Interviewer: The surface our nanobody covers is a helical, lysine-rich face with a patch of exposed phenylalanines, on large ribosomal subunit protein uL29 of Streptococcus gordonii.

The target is: MKLNEVKEFVKELRGLSQEELAKRENELKKELFELRFQAAAGQLEQTARLKEVKKQIARIKTVQSEVK

The starting binder is: QVQLQESGGGLVQAGGSLRLSCAASRSISSFSALNWYRQPPGMQRELVATIDDGDMILYADSVKGRFTISRDRARNTVYLQMNSLKPEDTGVYYCNAEEEVGSGADSIDYWGQGTQVTVSS

Computed backbone of the complex, before any changes:
Amino acid sequence: MKLNEVKEFVKELRGLSQEELAKRENELKKELFELRFQAAAGQLEQTARLKEVKKQIARIKTVQSEVK
Amino acid sequence: QVQLQESGGGLVQAGGSLRLSCAASRSISSFSALNWYRQPPGMQRELVATIDDGDMILYADSVKGRFTISRDRARNTVYLQMNSLKPEDTGVYYCNAEEEVGSGADSIDYWGQGTQVTVSS
Repeated sequence: MKLNEVKEFVKELRGLSQEELAKRENELKKELFELRFQAAAGQLEQTARLKEVKKQIARIKTVQSEVK
Repeated sequence: QVQLQESGGGLVQAGGSLRLSCAASRSISSFSALNWYRQPPGMQRELVATIDDGDMILYADSVKGRFTISRDRARNTVYLQMNSLKPEDTGVYYCNAEEEVGSGADSIDYWGQGTQVTVSS
């Protein structure tokens, strides 16, 4: 993901309420669980998606920590 | 650098219960996720349950409603309560901890040695 795309993603997140951020985070965590399940079964072909999902979760957590 | 040690496995009849424990040599609050995997005889390892640093809990469909993952931060221990056990639950159960590195894009995985669970009919 390019730097400009990351900056736009973070800007979008900052426009969300804490409830919306939590919902977005939970959706990504569910996807992460499925990706881990596939990886364990030797069925995961998209290892880059697993890393990208972890990055997106980390960015959401950063934005959550900026707002009380 | 981190050691995980599972315990609580054994032989149990179908319908029975077991509680697995996984003791960590370091604070479990530092991990981004704590997981239980199992490896049935002659099969690949599969993810059973996860609890993350935000207390989100997820289970494989095959164990949902029967297994409960939990943790005790004071004891640096994660648990797997297994109820209504079936012969299909037989396998080696592994504790796994993930630690985020750097910006959170990468992680280090730590694994225990495993504990055998055998469910007889």

How do they meet?

Designer: Binder Leu47, Thr50 and Leu58 gather around target Phe33, while acidic residues in CDR2 and CDR3 pair with the target's positive charges. Numbering is sequential along each chain. All structures and binding effects here are computed predictions rather than experimental measurements.

Interviewer: What does leucine 58 to tryptophan do in CDR2?

Designer: Predicted binding is reduced. Leu58 rests against target Lys30 and Phe33, and the variant has no reliable placement, so the larger ring may not fit.

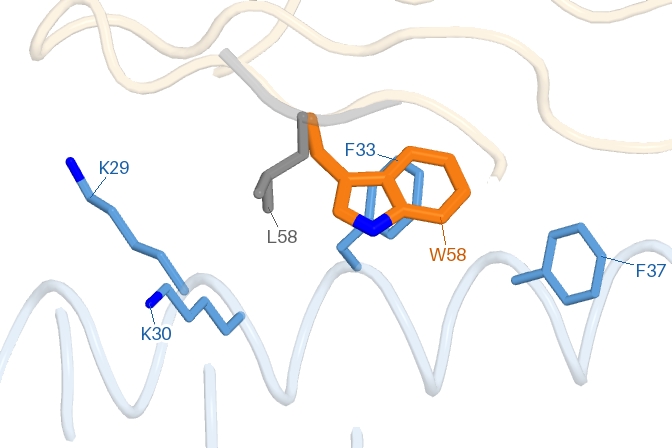
Leucine 58 to tryptophan, overlaid on the earlier pose near target Lys30 and Phe33, with the old side chain gray, the new orange and target residues blue. These views use one predicted model apiece and draw its polar contacts as dashes; the text follows the consensus of the predictions, so the two can differ.

Interviewer: And alanine 33 to glycine, aspartate 53 to serine and glycine 104 to leucine, one in each CDR?

Designer: The calculation disfavors them. The pose becomes uncertain. Removing Asp53's salt bridge to target Lys61 could matter, but the substitutions cannot be separated.

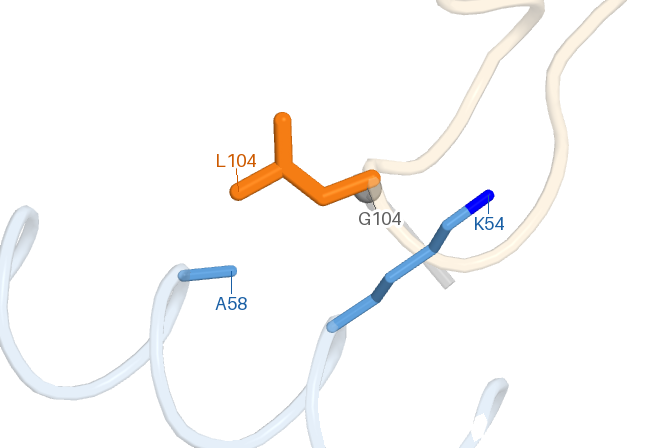
Glycine 104 to leucine, near target Lys54 and Ala58.

Interviewer: What about aspartate 52 to tryptophan with alanine 105 to glycine?

Designer: Predicted binding is improved, and this becomes the working design. In CDR2, Trp52 trades a salt bridge with target Lys29 for packing against that lysine and Leu32, whose hydrocarbon surfaces plausibly suit a broad ring. In CDR3, Gly105 loosens contact with target Lys55. Elsewhere, binder Glu100 gains a salt bridge to target Lys61, while binder Glu98 loses one to target Lys54.

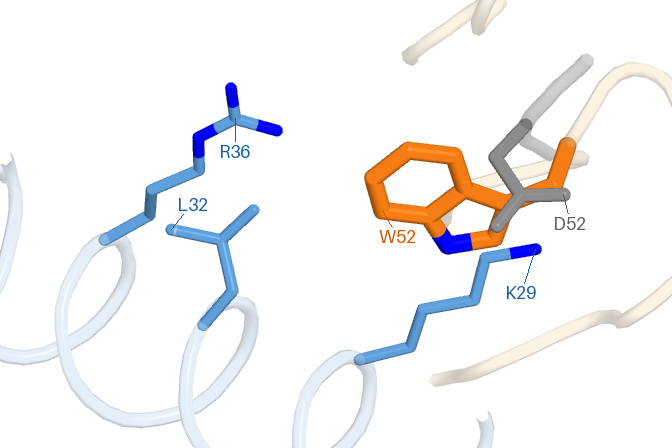
Aspartate 52 to tryptophan, beside target Lys29, Leu32 and Arg36.

Interviewer: Tyrosine 59 to phenylalanine, glycine 104 to aspartate and serine 107 to threonine?

Designer: Together they are expected to enhance affinity, and all are kept. Asp104 lies against target Lys55 and pairs with Arg59. Thr107 retains the hydrogen bond to target Lys54 and adds packing, probably through its methyl group. Position 59 only grazes target Phe33 either way.

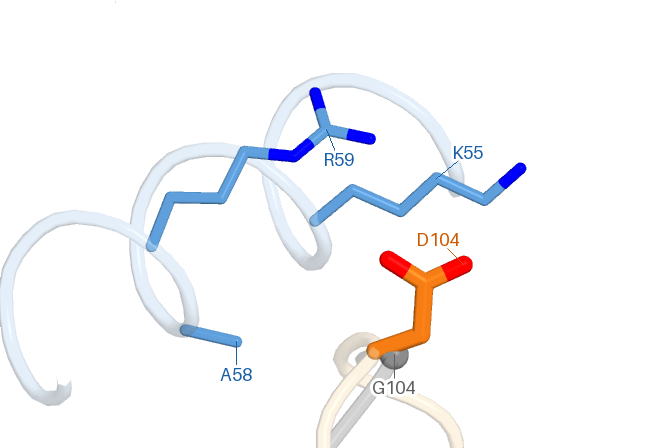
Glycine 104 to aspartate, near target Lys55 and Arg59.

Interviewer: Within CDR3, how about aspartate 104 to asparagine, glycine 105 to isoleucine and threonine 107 to phenylalanine?

Designer: Predicted binding is sharply reduced. Ile105 gains packing against target Lys55, Ala58 and Arg59, but the salt bridges to Arg59 and Lys61 disappear, as does the hydrogen bond to Lys54. Neither the added hydrophobic contact nor binder Glu98's restored pairing with Lys54 appears to compensate.

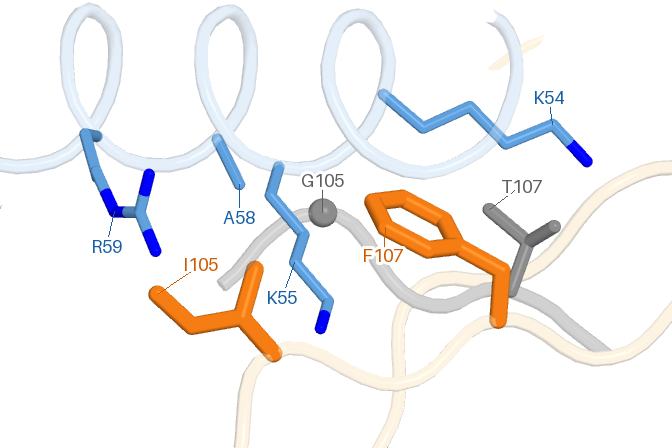
Glycine 105 to isoleucine and threonine 107 to phenylalanine near target Lys54 and Lys55, with the old binder overlaid on the new pose.

Interviewer: Glutamate 98 to lysine with serine 103 to aspartate?

Designer: The predicted effect is strongly negative, and no dependable pose emerges. Glu98 pairs with target Arg36, so reversing its charge probably brings repulsion. Ser103 only brushes target Ala58, though its replacement may contribute.

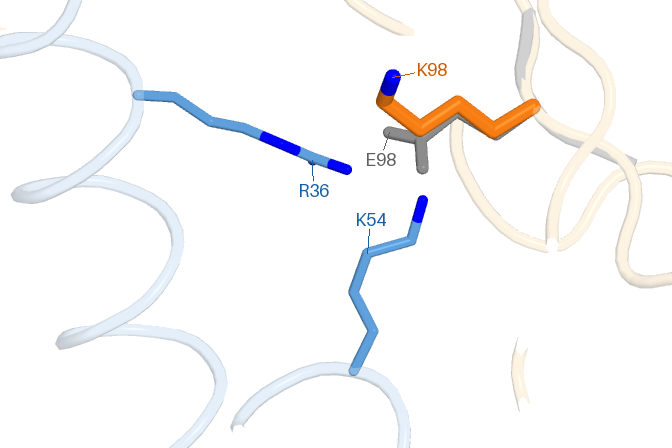
Glutamate 98 to lysine, overlaid on the earlier pose near target Arg36 and Lys54.

Interviewer: What happens with phenylalanine 59 to aspartate and glycine 105 to histidine?

Designer: They are predicted to weaken binding greatly. Phe59 merely skims target Phe33, as Gly105 does the helix around target Lys55, and the variant cannot be placed confidently, so contacts do not explain the loss.

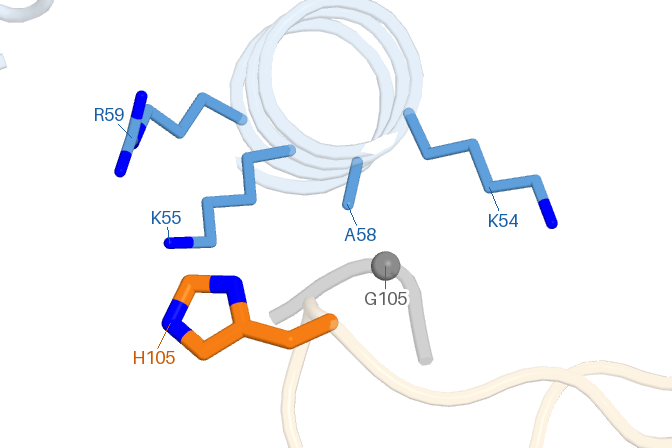
Glycine 105 to histidine, near target Lys54, Lys55 and Ala58.

Interviewer: Glutamate 100 to aspartate with threonine 107 to serine?

Designer: Predicted binding is essentially unchanged, so the working design stays. The shorter Asp100 loses the salt bridge to target Lys61, and Ser107 keeps the hydrogen bond to target Lys54 without the packing. Those lost contacts seem dispensable here.

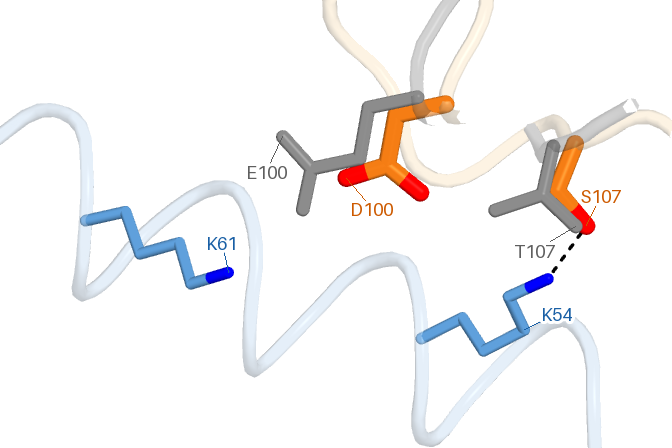
Threonine 107 to serine and glutamate 100 to aspartate, with target Lys54 and Lys61.

Interviewer: In CDR2, threonine 50 to phenylalanine with leucine 58 to tyrosine?

Designer: That pair is heavily disfavored by the calculation. Both original residues sit against target Phe33, and two added rings may crowd it, although there is no trustworthy pose to confirm this.

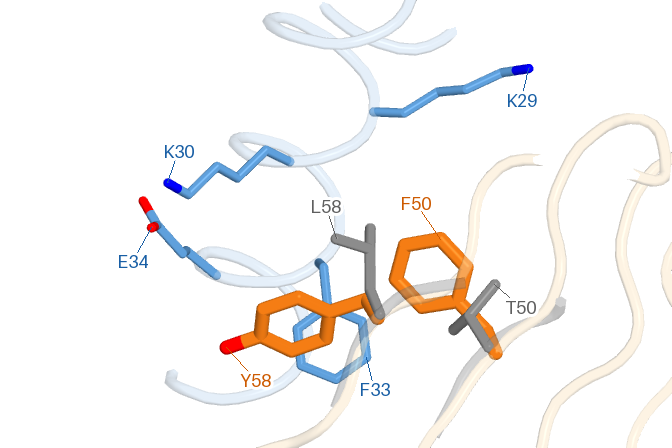
Leucine 58 to tyrosine and threonine 50 to phenylalanine, overlaid on the earlier pose near target Lys30 and Phe33.

Interviewer: And alanine 33 to serine with leucine 58 to asparagine?

Designer: The predicted effect is positive, and both join the working design. Asn58 keeps contact with target Phe33 but releases Lys30, while Ser33 in CDR1 begins to brush target Arg36. Binder Leu47 also packs against target Phe37, and binder Asp53 pairs with target Lys29 despite nearing the like-charged Glu25. The benefit may come from this wider adjustment.

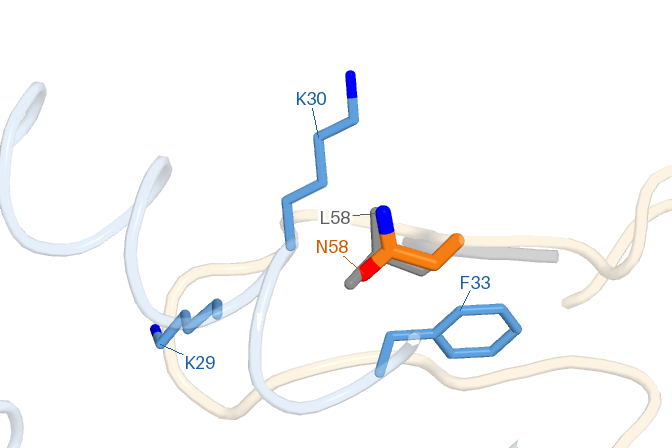
Leucine 58 to asparagine, beside target Lys30 and Phe33.

Interviewer: Phenylalanine 59 to valine, aspartate 104 to glycine and glycine 105 to tryptophan?

Designer: This variant is expected to reduce affinity. Trp105 takes over packing against target Lys55, but the salt bridge to Arg59 goes, and binder Met56 loses target Lys30. Val59 remains peripheral. Bulk seems a poor exchange for charge here.

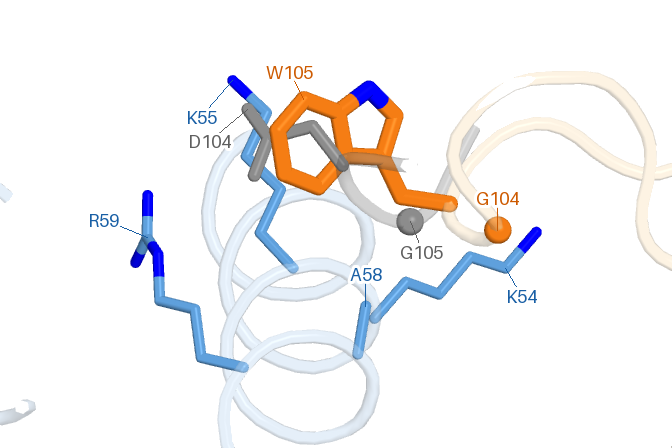
Glycine 105 to tryptophan and aspartate 104 to glycine, near target Lys55 and Arg59.

Interviewer: What about threonine 107 to valine alone?

Designer: Predicted binding is reduced. Valine is similar in shape and touches target Lys54, but lacks the hydroxyl that hydrogen-bonds to it. Binder Glu98, paired with that lysine again in the working design, also lets go. Since serine is tolerated, the hydroxyl is probably what counts.

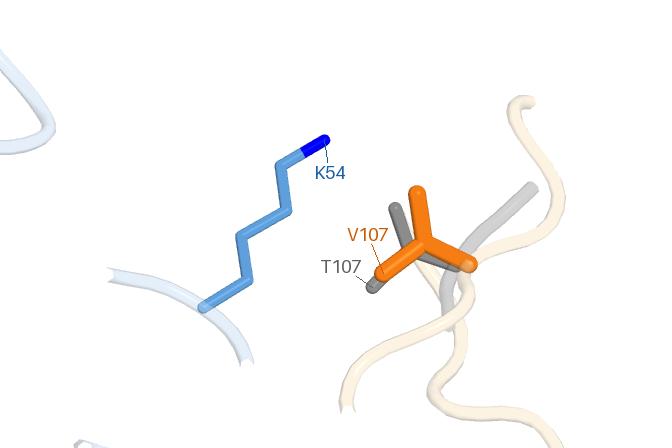
Threonine 107 to valine, beside target Lys54.

Interviewer: Serine 33 to lysine with phenylalanine 59 to histidine?

Designer: They are predicted to weaken binding severely, leaving the pose unresolved. Lys33 would put a long, positive side chain near target Arg36, a likely conflict, though His59 may share responsibility.

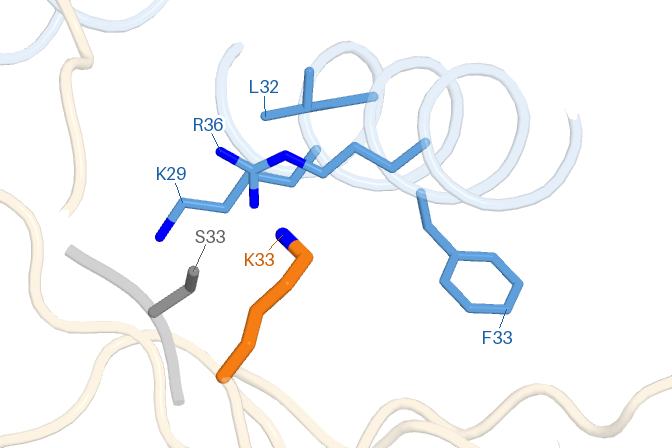
Serine 33 to lysine, near target Leu32, Phe33 and Arg36.

Interviewer: Aspartate 109 to serine, in CDR3?

Designer: It is favored by the calculation and carried forward. Neither residue makes lasting contact with the target, so the effect is presumably indirect. Binder Glu46 now meets target Phe37, and binder Glu98 packs against target Arg36 while losing its salt bridge to Lys54.

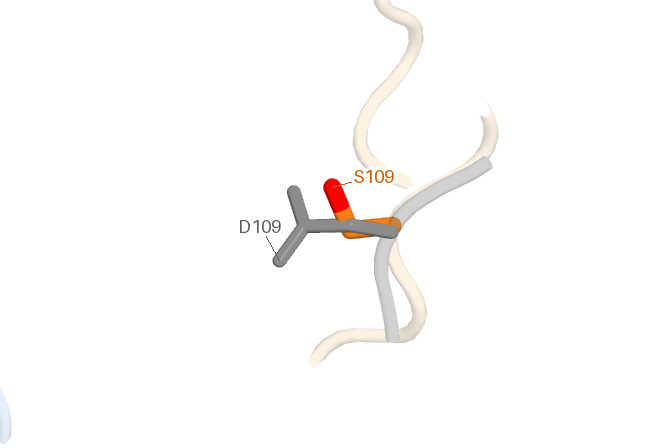
Aspartate 109 to serine, with no target residue close enough to draw.

Interviewer: In CDR1, serine 32 to threonine with serine 33 to asparagine?

Designer: The predicted effect is negative. Ser33 by now hydrogen-bonds to target Arg36, and Asn33 does too. However, position 32 loses its light touch on target Lys61, and binder Glu100 loses its packing and salt bridge there, suggesting that the neighboring loops shift.

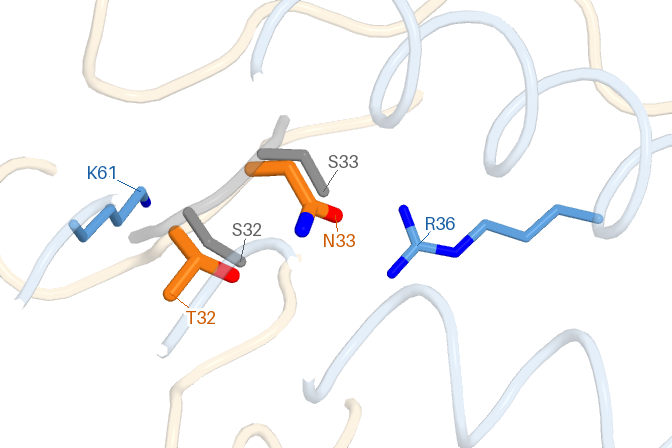
Serine 33 to asparagine and serine 32 to threonine, with target Arg36 and Lys61.

Interviewer: Phenylalanine 59 to tyrosine with glycine 105 to aspartate?

Designer: Predicted binding is reduced. Tyr59 still only grazes target Phe33. Asp105 lies against target Lys51 and Lys55 without forming a salt bridge, and binder Glu100 loses packing against target Lys61. Glycine's flexibility may serve this loop better than another charge.

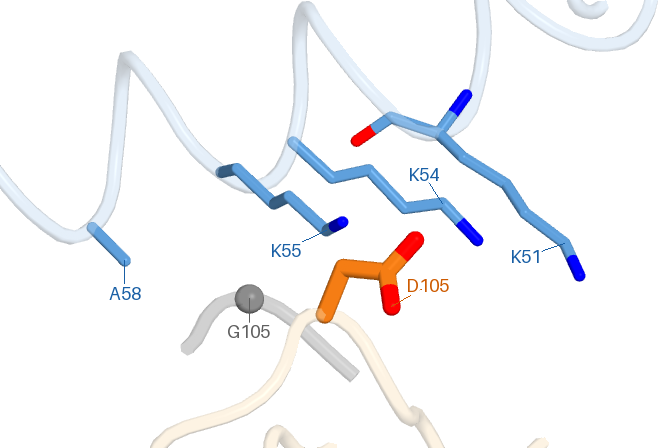
Glycine 105 to aspartate, near target Lys51 and Lys55.

Interviewer: Which design comes out best overall?

Designer: The working design with Ser33, Trp52, Asn58, Phe59, Asp104, Gly105, Thr107 and Ser109. Its predicted binding is greatly improved over the start, and its interface is modelled with confidence.

Its sequence is: QVQLQESGGGLVQAGGSLRLSCAASRSISSFSSLNWYRQPPGMQRELVATIWDGDMINFADSVKGRFTISRDRARNTVYLQMNSLKPEDTGVYYCNAEEEVGSDGDTISYWGQGTQVTVSS

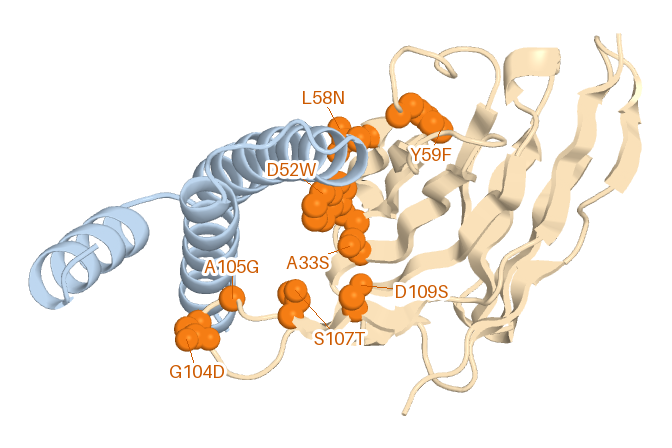
The whole final complex, with the target pale blue, the binder pale orange and side chains that differ from the start as orange spheres.

Interviewer: So what does this target want from a binder?

Designer: The predictions favor covering target Phe33 and Phe37 with modestly sized side chains, such as binder Leu47, Thr50, Asn58 and Ala60, and placing a large aromatic at 52 against target Lys29, Leu32 and Phe33. Around that patch, they favor acids at binder 53, 98 and 100 facing target Lys29, Arg36 and Lys61, and small hydroxyl residues at binder 33 and 107 for hydrogen bonds to Arg36 and Lys54. In CDR3 they also favor Ser109 and Asp104 beside Gly105, although none holds a firm contact in the final model.

They disfavor losing the hydroxyl at binder 107, and variants with aromatics at 50 or 58, lysine at 33 or 98, or larger residues at 105. Apart from those at 58, 107 and 109, these preferences rest on combined substitutions or modelled contacts, so they are less certain.